# Designing a minibinder against a Nocardia HxlR family regulator

The target was an HxlR family transcriptional regulator from Nocardia, possibly a single domain of the full protein.

Target sequence: MEEGTYESLGYCADTDYSARQWDTRADCDVRQILDRIADKWSLLTIALLSGRTMRFTELRREIDGVSQRMLTRTLRHLERDGLVRRTVYPVVPPRVDYELTPLGRSLHHTIQALVDWTETHQREIAAARTAYDEAEAAAV

The binder was a 92-residue miniprotein, and each candidate was made by editing the best design so far. All structures and binding outcomes described here were computed, not measured.

Starting binder sequence: SKEKVKENIKALEEIIEKLKEVAKKDPENSFRLSLMRAHARHVAVAEDDETRRAQAEKYAKRYKNILENNDFPEELRELIEELIEKLEAFLQ

Co-folded model of the target and the binder:
Amino acid sequence: MEEGTYESLGYCADTDYSARQWDTRADCDVRQILDRIADKWSLLTIALLSGRTMRFTELRREIDGVSQRMLTRTLRHLERDGLVRRTVYPVVPPRVDYELTPLGRSLHHTIQALVDWTETHQREIAAARTAYDEAEAAAV
Amino acid sequence: SKEKVKENIKALEEIIEKLKEVAKKDPENSFRLSLMRAHARHVAVAEDDETRRAQAEKYAKRYKNILENNDFPEELRELIEELIEKLEAFLQ
């Protein structure tokens, strides 16, 4: 890595949680977790699994509009991040269960606080948007 | 009693299914409604009455807050009010 091309690329290493670097790196661990809370399929999957262990077909039935391909991808991402555990039981036909890990339950709790905040403040946010838009229009 | 709890669970599941059908007509609210149904389902599948009551109280309060801070089409608002009523039945 040459100094002239990388003076401050904003690396986000596992132990480097600078807010400036955090915002600029797609491969940052912090950024990747924040991408999960921005992803509705992941949020819905985490929400459903917070209540009980579920099979793939149960998850797909409960998540309106999700395709098999997208749910498979979502579960792989969540498993790779250590948020979901996949268990295969040696029966015929094979039974596959999904459940939240303790880390996944911790993240769900944080997501709930964020969702509660947005739902509580929706009217205030809408009012602020309207005031801003009206001020922008008047400046013409 | 146990018979009343079973009746309340059935009623809750029925309103959850009604919400699913109405949500198909309102894509703007689809994600929010899916999340509401997912959490309401936790009440129906709770392992014991103490957990069910705690979850029912939590989600009824949350959904009341949502109604106070958001505008919904009247049809959807009425279903959410019914959902709240069915959740509150577990608190009696």

The site on the target was largely helical. It combined a hydrophobic patch (L43, L44, A47, L48) with acidic residues on two stretches (E58, E62 and D64; D116 and E119). The starting binder laid its second helix across the patch and its third against the target's Q112 to R123 stretch.

## Candidate 1: S34->Q

S34->Q, in the binder's second helix, was predicted to strengthen binding greatly. Serine had only packed against target L44. Glutamine kept that contact, reached target D64 and hydrogen-bonded to its backbone, while binder N70 gained a hydrogen bond to target E119. A longer, neutral polar side chain seemed to suit this border between hydrophobic and acidic surface. The edit was carried forward.

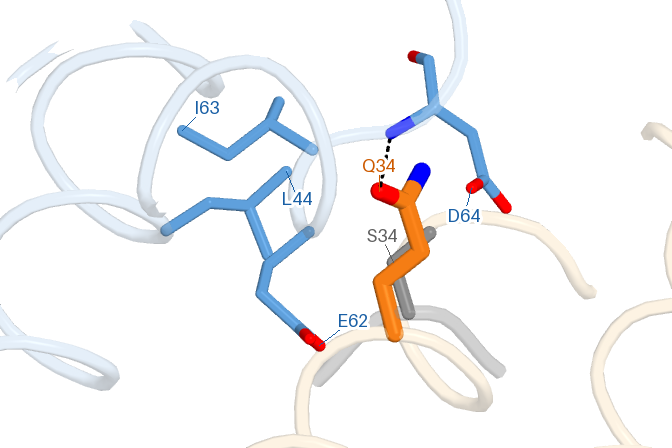
S34->Q beside target L44, E62, I63 and D64, with the old side chain gray, the new one orange and target residues blue, as in all close-ups. In every panel, a dashed line is a polar contact in that particular model; the text follows the consensus of the predictions, so the two can differ.

## Candidate 2: N70->I

Predicted affinity was lower with N70->I, in a loop after the binder's third helix. Asparagine had hydrogen-bonded to the side chain and backbone of target E119 and, through its own backbone, to target R123. Isoleucine retained only the packing against target Q122. New polar contacts from binder K20 and R62 apparently did not make up the loss, and the edit was dropped.

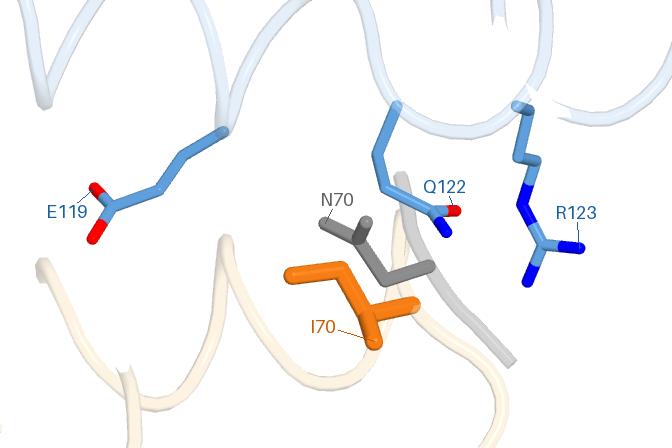
N70->I with target E119, Q122 and R123.

## Candidate 3: H42->L

With H42->L, in the second helix, predicted affinity was far lower. Histidine had packed against target S50 and G51 and hydrogen-bonded to the backbone of target A47 and G51. Leucine cannot make such bonds, which may explain why the binder could no longer be placed reliably on the target. H42 was kept.

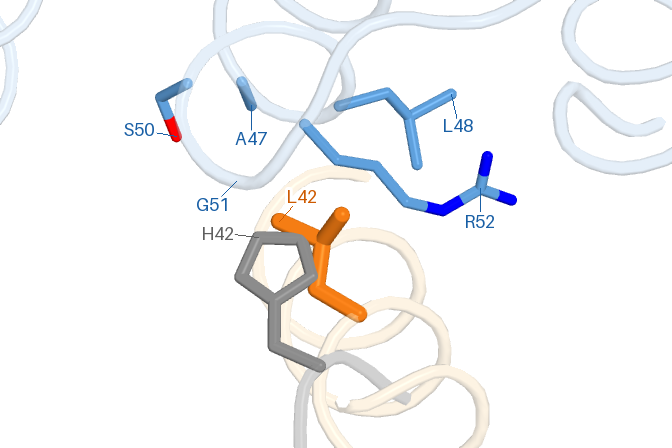
H42->L with target A47, L48, S50, G51 and R52.

## Candidate 4: I16->R

The first-helix edit I16->R was predicted to strengthen binding. Isoleucine had made no consistent contact, whereas arginine formed a salt bridge with target E62. Binder R37 switched from target D64 to E62, and binder R41 gained contacts with target M54 and E58. Better charge pairing probably outweighed the packing lost by binder F31 and L35. This became the best design so far.

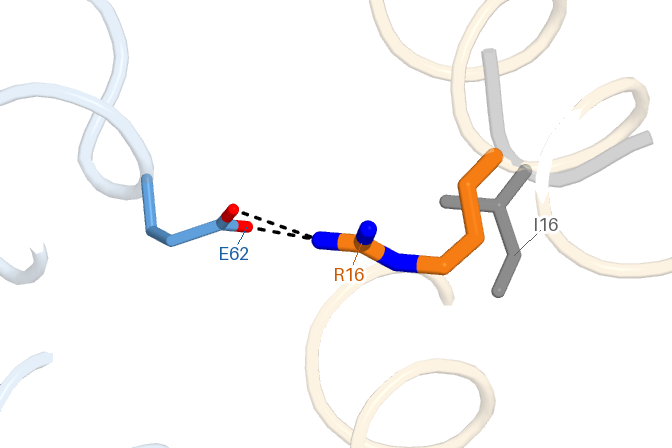
I16->R with target E62.

## Candidate 5: S30->N, R41->H and E47->P

Together, S30->N, R41->H and E47->P left predicted affinity about the same. In the second helix, N30 hydrogen-bonded to target K40, which serine had only grazed. H41 exchanged arginine's contacts with target M54, E58 and E62 for a hydrogen bond to target R52. In the following loop, P47 lost glutamate's faint contact with that same arginine. Gains and losses may have cancelled, and none of the edits was kept.

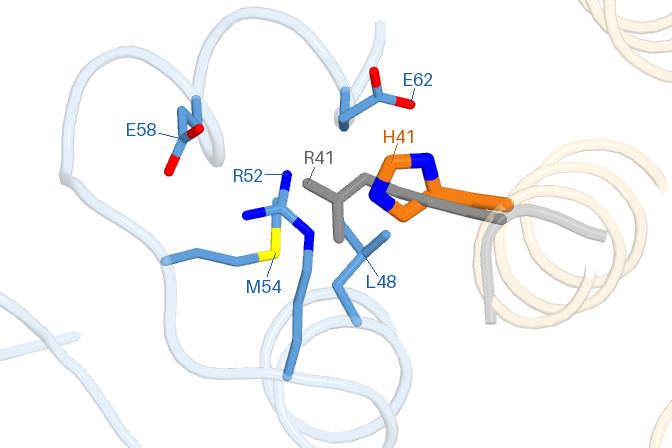
R41->H with target L48, R52, M54, E58 and E62.

## Candidate 6: R41->H

On its own, R41->H was predicted to weaken binding sharply. Histidine hydrogen-bonded to target R52 and packed against target E62, but gave up the salt bridge with target E58 and the packing on M54. Being shorter and mostly uncharged, it probably suited this acidic surface poorly. By comparison, S30->N, E47->P or both had evidently offset the cost in candidate 5. R41 stayed.

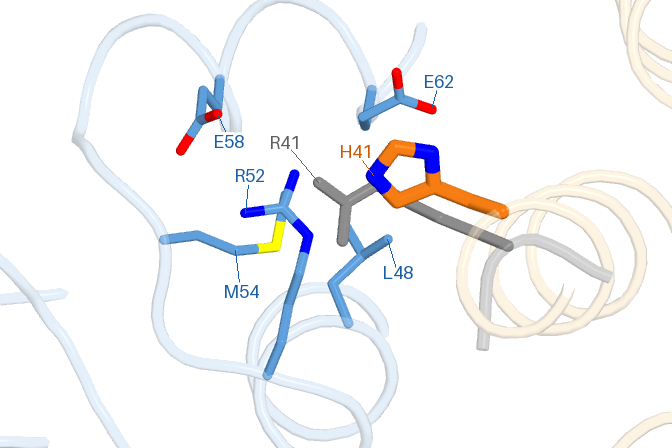
R41->H with target L48, R52, M54, E58 and E62.

## Candidate 7: Q34->E, I66->V and N69->H

Predicted affinity was lower for the combination of Q34->E, I66->V and N69->H. E34 still packed against target L44, but lost the hydrogen bond to the backbone of target D64 and put a negative charge beside that aspartate. In the third helix, V66 and H69 preserved the packing on target E119 and T120. Repulsion was a plausible cause, though the edits were not separated. All were discarded.

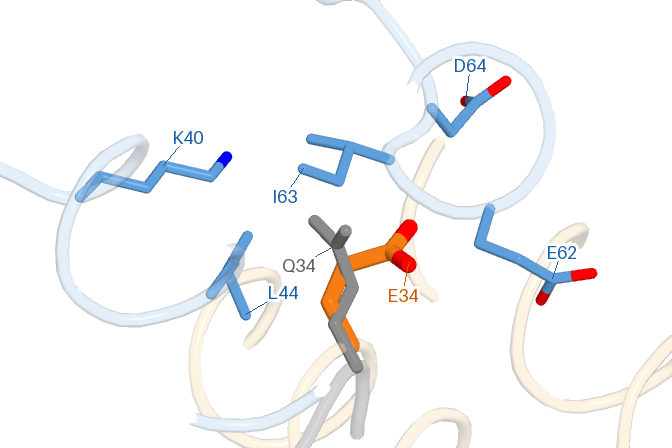
Q34->E with target K40, L44, E62, I63 and D64.

## Candidate 8: A46->M

A46->M, in the loop after the second helix, was predicted to weaken binding. Neither side chain held a contact with the target, so direct contacts did not explain the result. Nearby, binder H42 lost its hydrogen bonds to the target backbone and binder R41 its salt bridge with target E58, suggesting a shift in seating that added packing elsewhere did not repay. Alanine was retained.

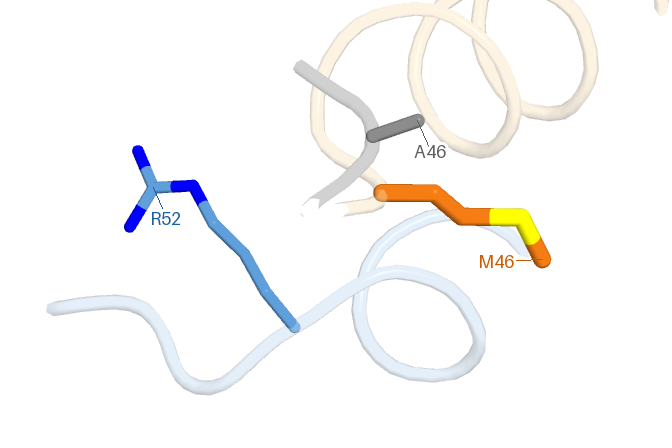
A46->M with target R52.

## Candidate 9: F31->Y

Predicted affinity was much lower after F31->Y in the second helix. Both rings packed against target L43 and L44, but tyrosine's hydroxyl may have been awkward to accommodate on this hydrophobic patch. Farther along the helix, binder R37 and R41 lost their salt bridges with target E62 and E58, and R41 came close to the like charge of target R52. The edit was rejected.

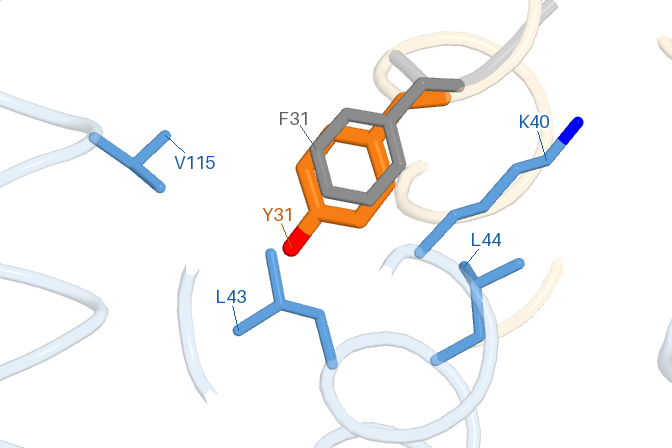
F31->Y with target K40, L43, L44 and V115.

## Candidate 10: Q34->F, R62->K and N69->E

The edits Q34->F, R62->K and N69->E were predicted to weaken binding substantially. F34 packed against target L44, L48 and I63 but lost glutamine's hydrogen bond to target D64. K62 kept the salt bridge with target D116, while E69 retained little of the contact with target T120. Binder A38, I66 and E68 also lost contacts. The bulky ring may have displaced the binder, but no single edit could be blamed. None was kept.

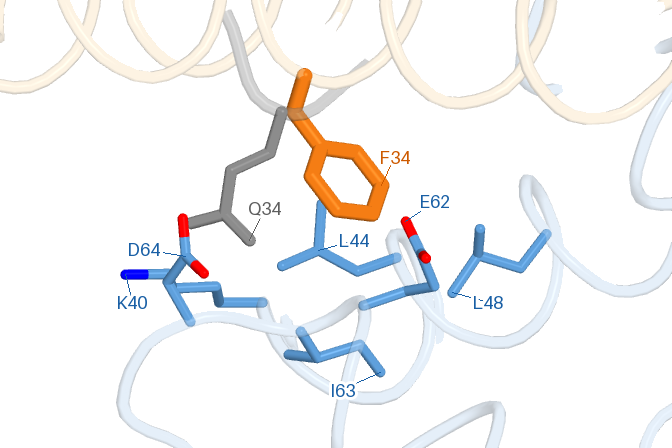
Q34->F with target K40, L44, L48, E62, I63 and D64.

## Candidate 11: R37->K, L67->A and N70->L

Combining R37->K, L67->A and N70->L gave a far lower predicted affinity. In the second helix, K37 paired with target D64 in place of arginine's salt bridge and hydrogen bond to target E62. In the third, A67 lost a marginal contact with target R123. L70 packed against target E119 and Q122 without asparagine's hydrogen bonds. Binder R41 also lost target M54 and E58. These losses may have added up, and the set was dropped.

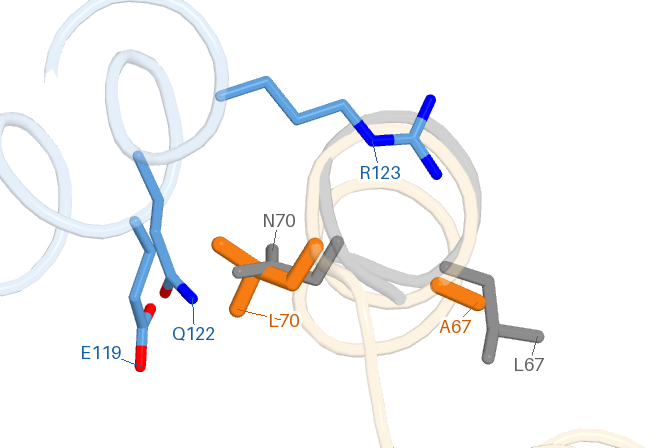
N70->L and L67->A with target E119, Q122 and R123.

## Candidate 12: R41->I

R41->I was predicted to weaken binding markedly. Arginine had spanned target M54, E58 and E62, whereas isoleucine merely brushed target R52. Extra packing by binder F31, L35 and A38 did not compensate. As with histidine, the result suggested that this position needed reach and positive charge, and R41 remained.

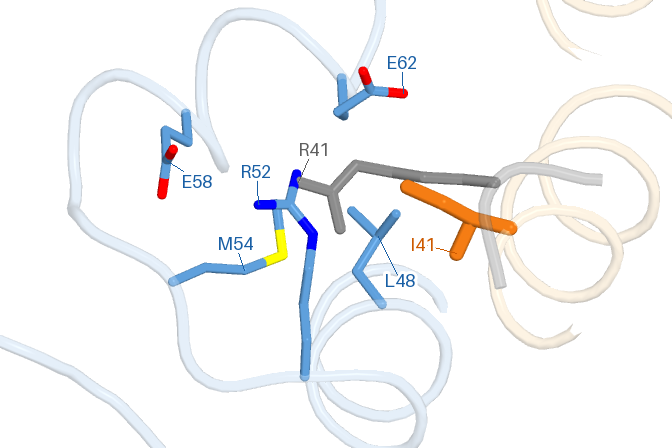
R41->I with target L48, R52, M54, E58 and E62.

## Candidate 13: R62->E

Reversing a charge in the third helix with R62->E lowered predicted affinity. The salt bridge with target D116 disappeared, leaving only a faint contact with target Q112, and binder R37 and R41 lost their salt bridges too. Glutamate was probably a poor match for an already acidic target helix. The edit was not kept.

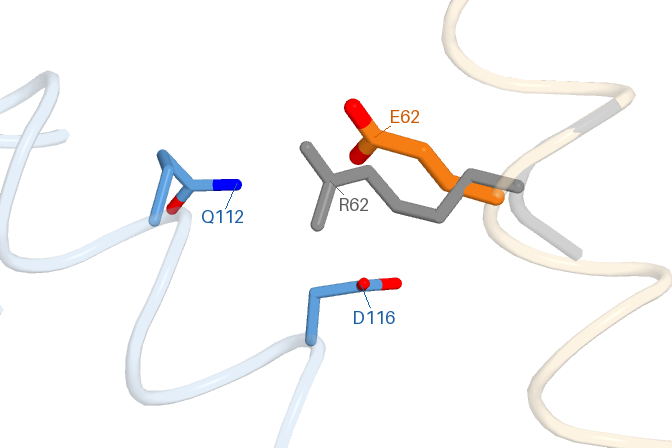
R62->E with target Q112 and D116.

## Candidate 14: N70->F

For N70->F, predicted affinity was lower. Phenylalanine packed against target E119 and Q122, but the hydrogen bonds to target E119 and R123 were lost. As in candidate 2, a hydrophobic side chain alone did not appear to replace them, even though binder R62 gained a salt bridge with target E119. The best design so far was unchanged.

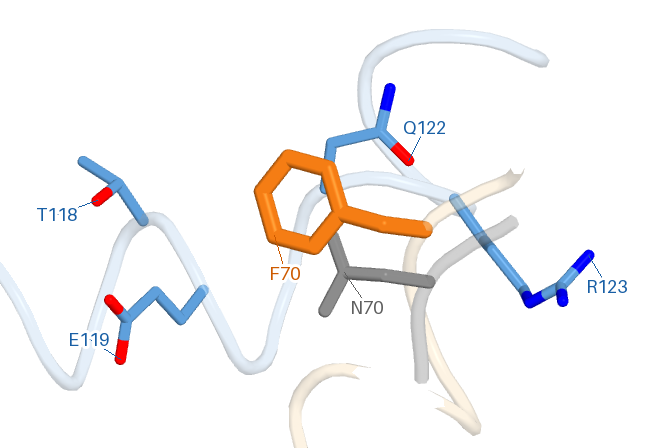
N70->F with target T118, E119, Q122 and R123.

## Candidate 15: S30->N, N70->I and P73->S

Predicted affinity was higher with S30->N, N70->I and P73->S. N30 hydrogen-bonded to target K40, I70 traded hydrogen bonds for packing on target E119 and Q122, and loop position 73 stayed clear of the target. Binder F31 and L35 gained packing, while binder R41 lost its salt bridge with target E58.

N70->I alone had been unfavorable in an earlier background, and S30->N had appeared in candidate 5, where R41->H was offset. That hinted at a benefit from N30, but it was never tested alone. All three edits were carried forward.

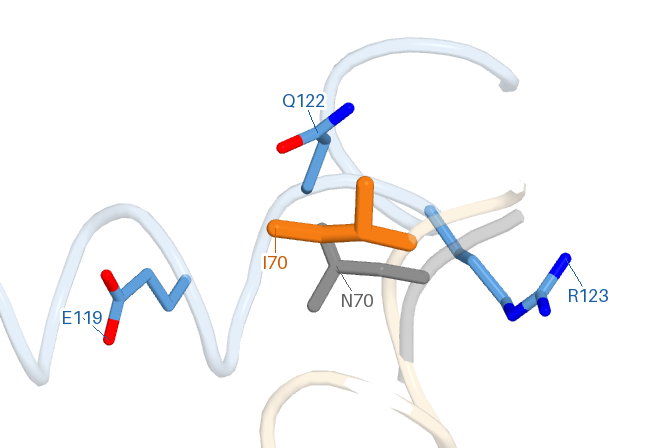
N70->I with target E119, Q122 and R123.

## Candidate 16: R41->H, I66->A and E68->A

R41->H with I66->A and E68->A was predicted to weaken binding severely. H41 again hydrogen-bonded to target R52, giving up the packing on target M54 and the salt bridge with E62. A66 scarcely reached target E119, while A68 kept a backbone hydrogen bond to target R123. The outcome agreed with candidate 6, although lost third-helix packing may have contributed. The edits were discarded.

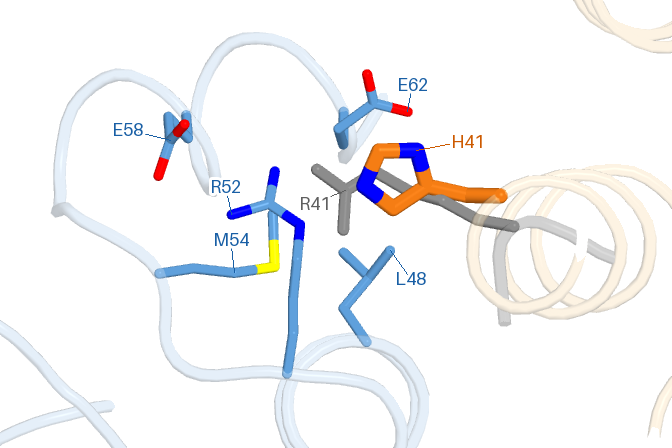
R41->H with target L48, R52, M54, E58 and E62.

## The resulting design

Candidate 15 was the best overall, carrying I16->R, S30->N, S34->Q, N70->I and P73->S. Its predicted affinity was far higher than that of the starting binder, and its interface was modelled with confidence.

Final binder sequence: SKEKVKENIKALEEIREKLKEVAKKDPENNFRLQLMRAHARHVAVAEDDETRRAQAEKYAKRYKNILENIDFSEELRELIEELIEKLEAFLQ

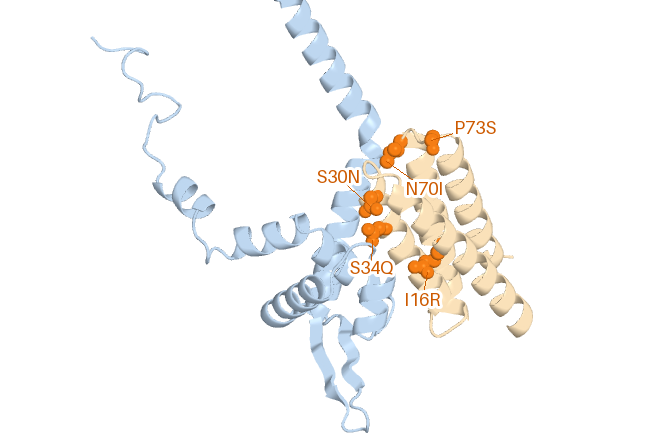
The whole final complex, with the target pale blue, the binder pale orange and side chains that differ from the start as orange spheres.

## What this target wants from a binder

The predictions favored a second helix that combined hydrophobic packing with well-placed polar groups. Binder F31, L35 and A38 covered the patch formed by target L43, L44, L48 and V115. Binder H42 hydrogen-bonded to the backbone of target A47 and G51, and the long, neutral Q34 reached the backbone of target D64. Binder N30 added a hydrogen bond to target K40, though its separate value remained uncertain.

Around that core, the predictions favored positive charge: arginines at binder positions 16, 37 and 41 around target E62, and at position 62 facing target D116 or E119. At binder position 70, asparagine was preferred to hydrophobic single replacements, and isoleucine was kept only alongside other edits.

The clearest changes to avoid in the binder were leucine at 42, tyrosine at 31, and histidine or isoleucine at 41. The predictions also disfavored glutamate at 62 and methionine at 46 and, less certainly because they came with other edits, glutamate or phenylalanine at 34.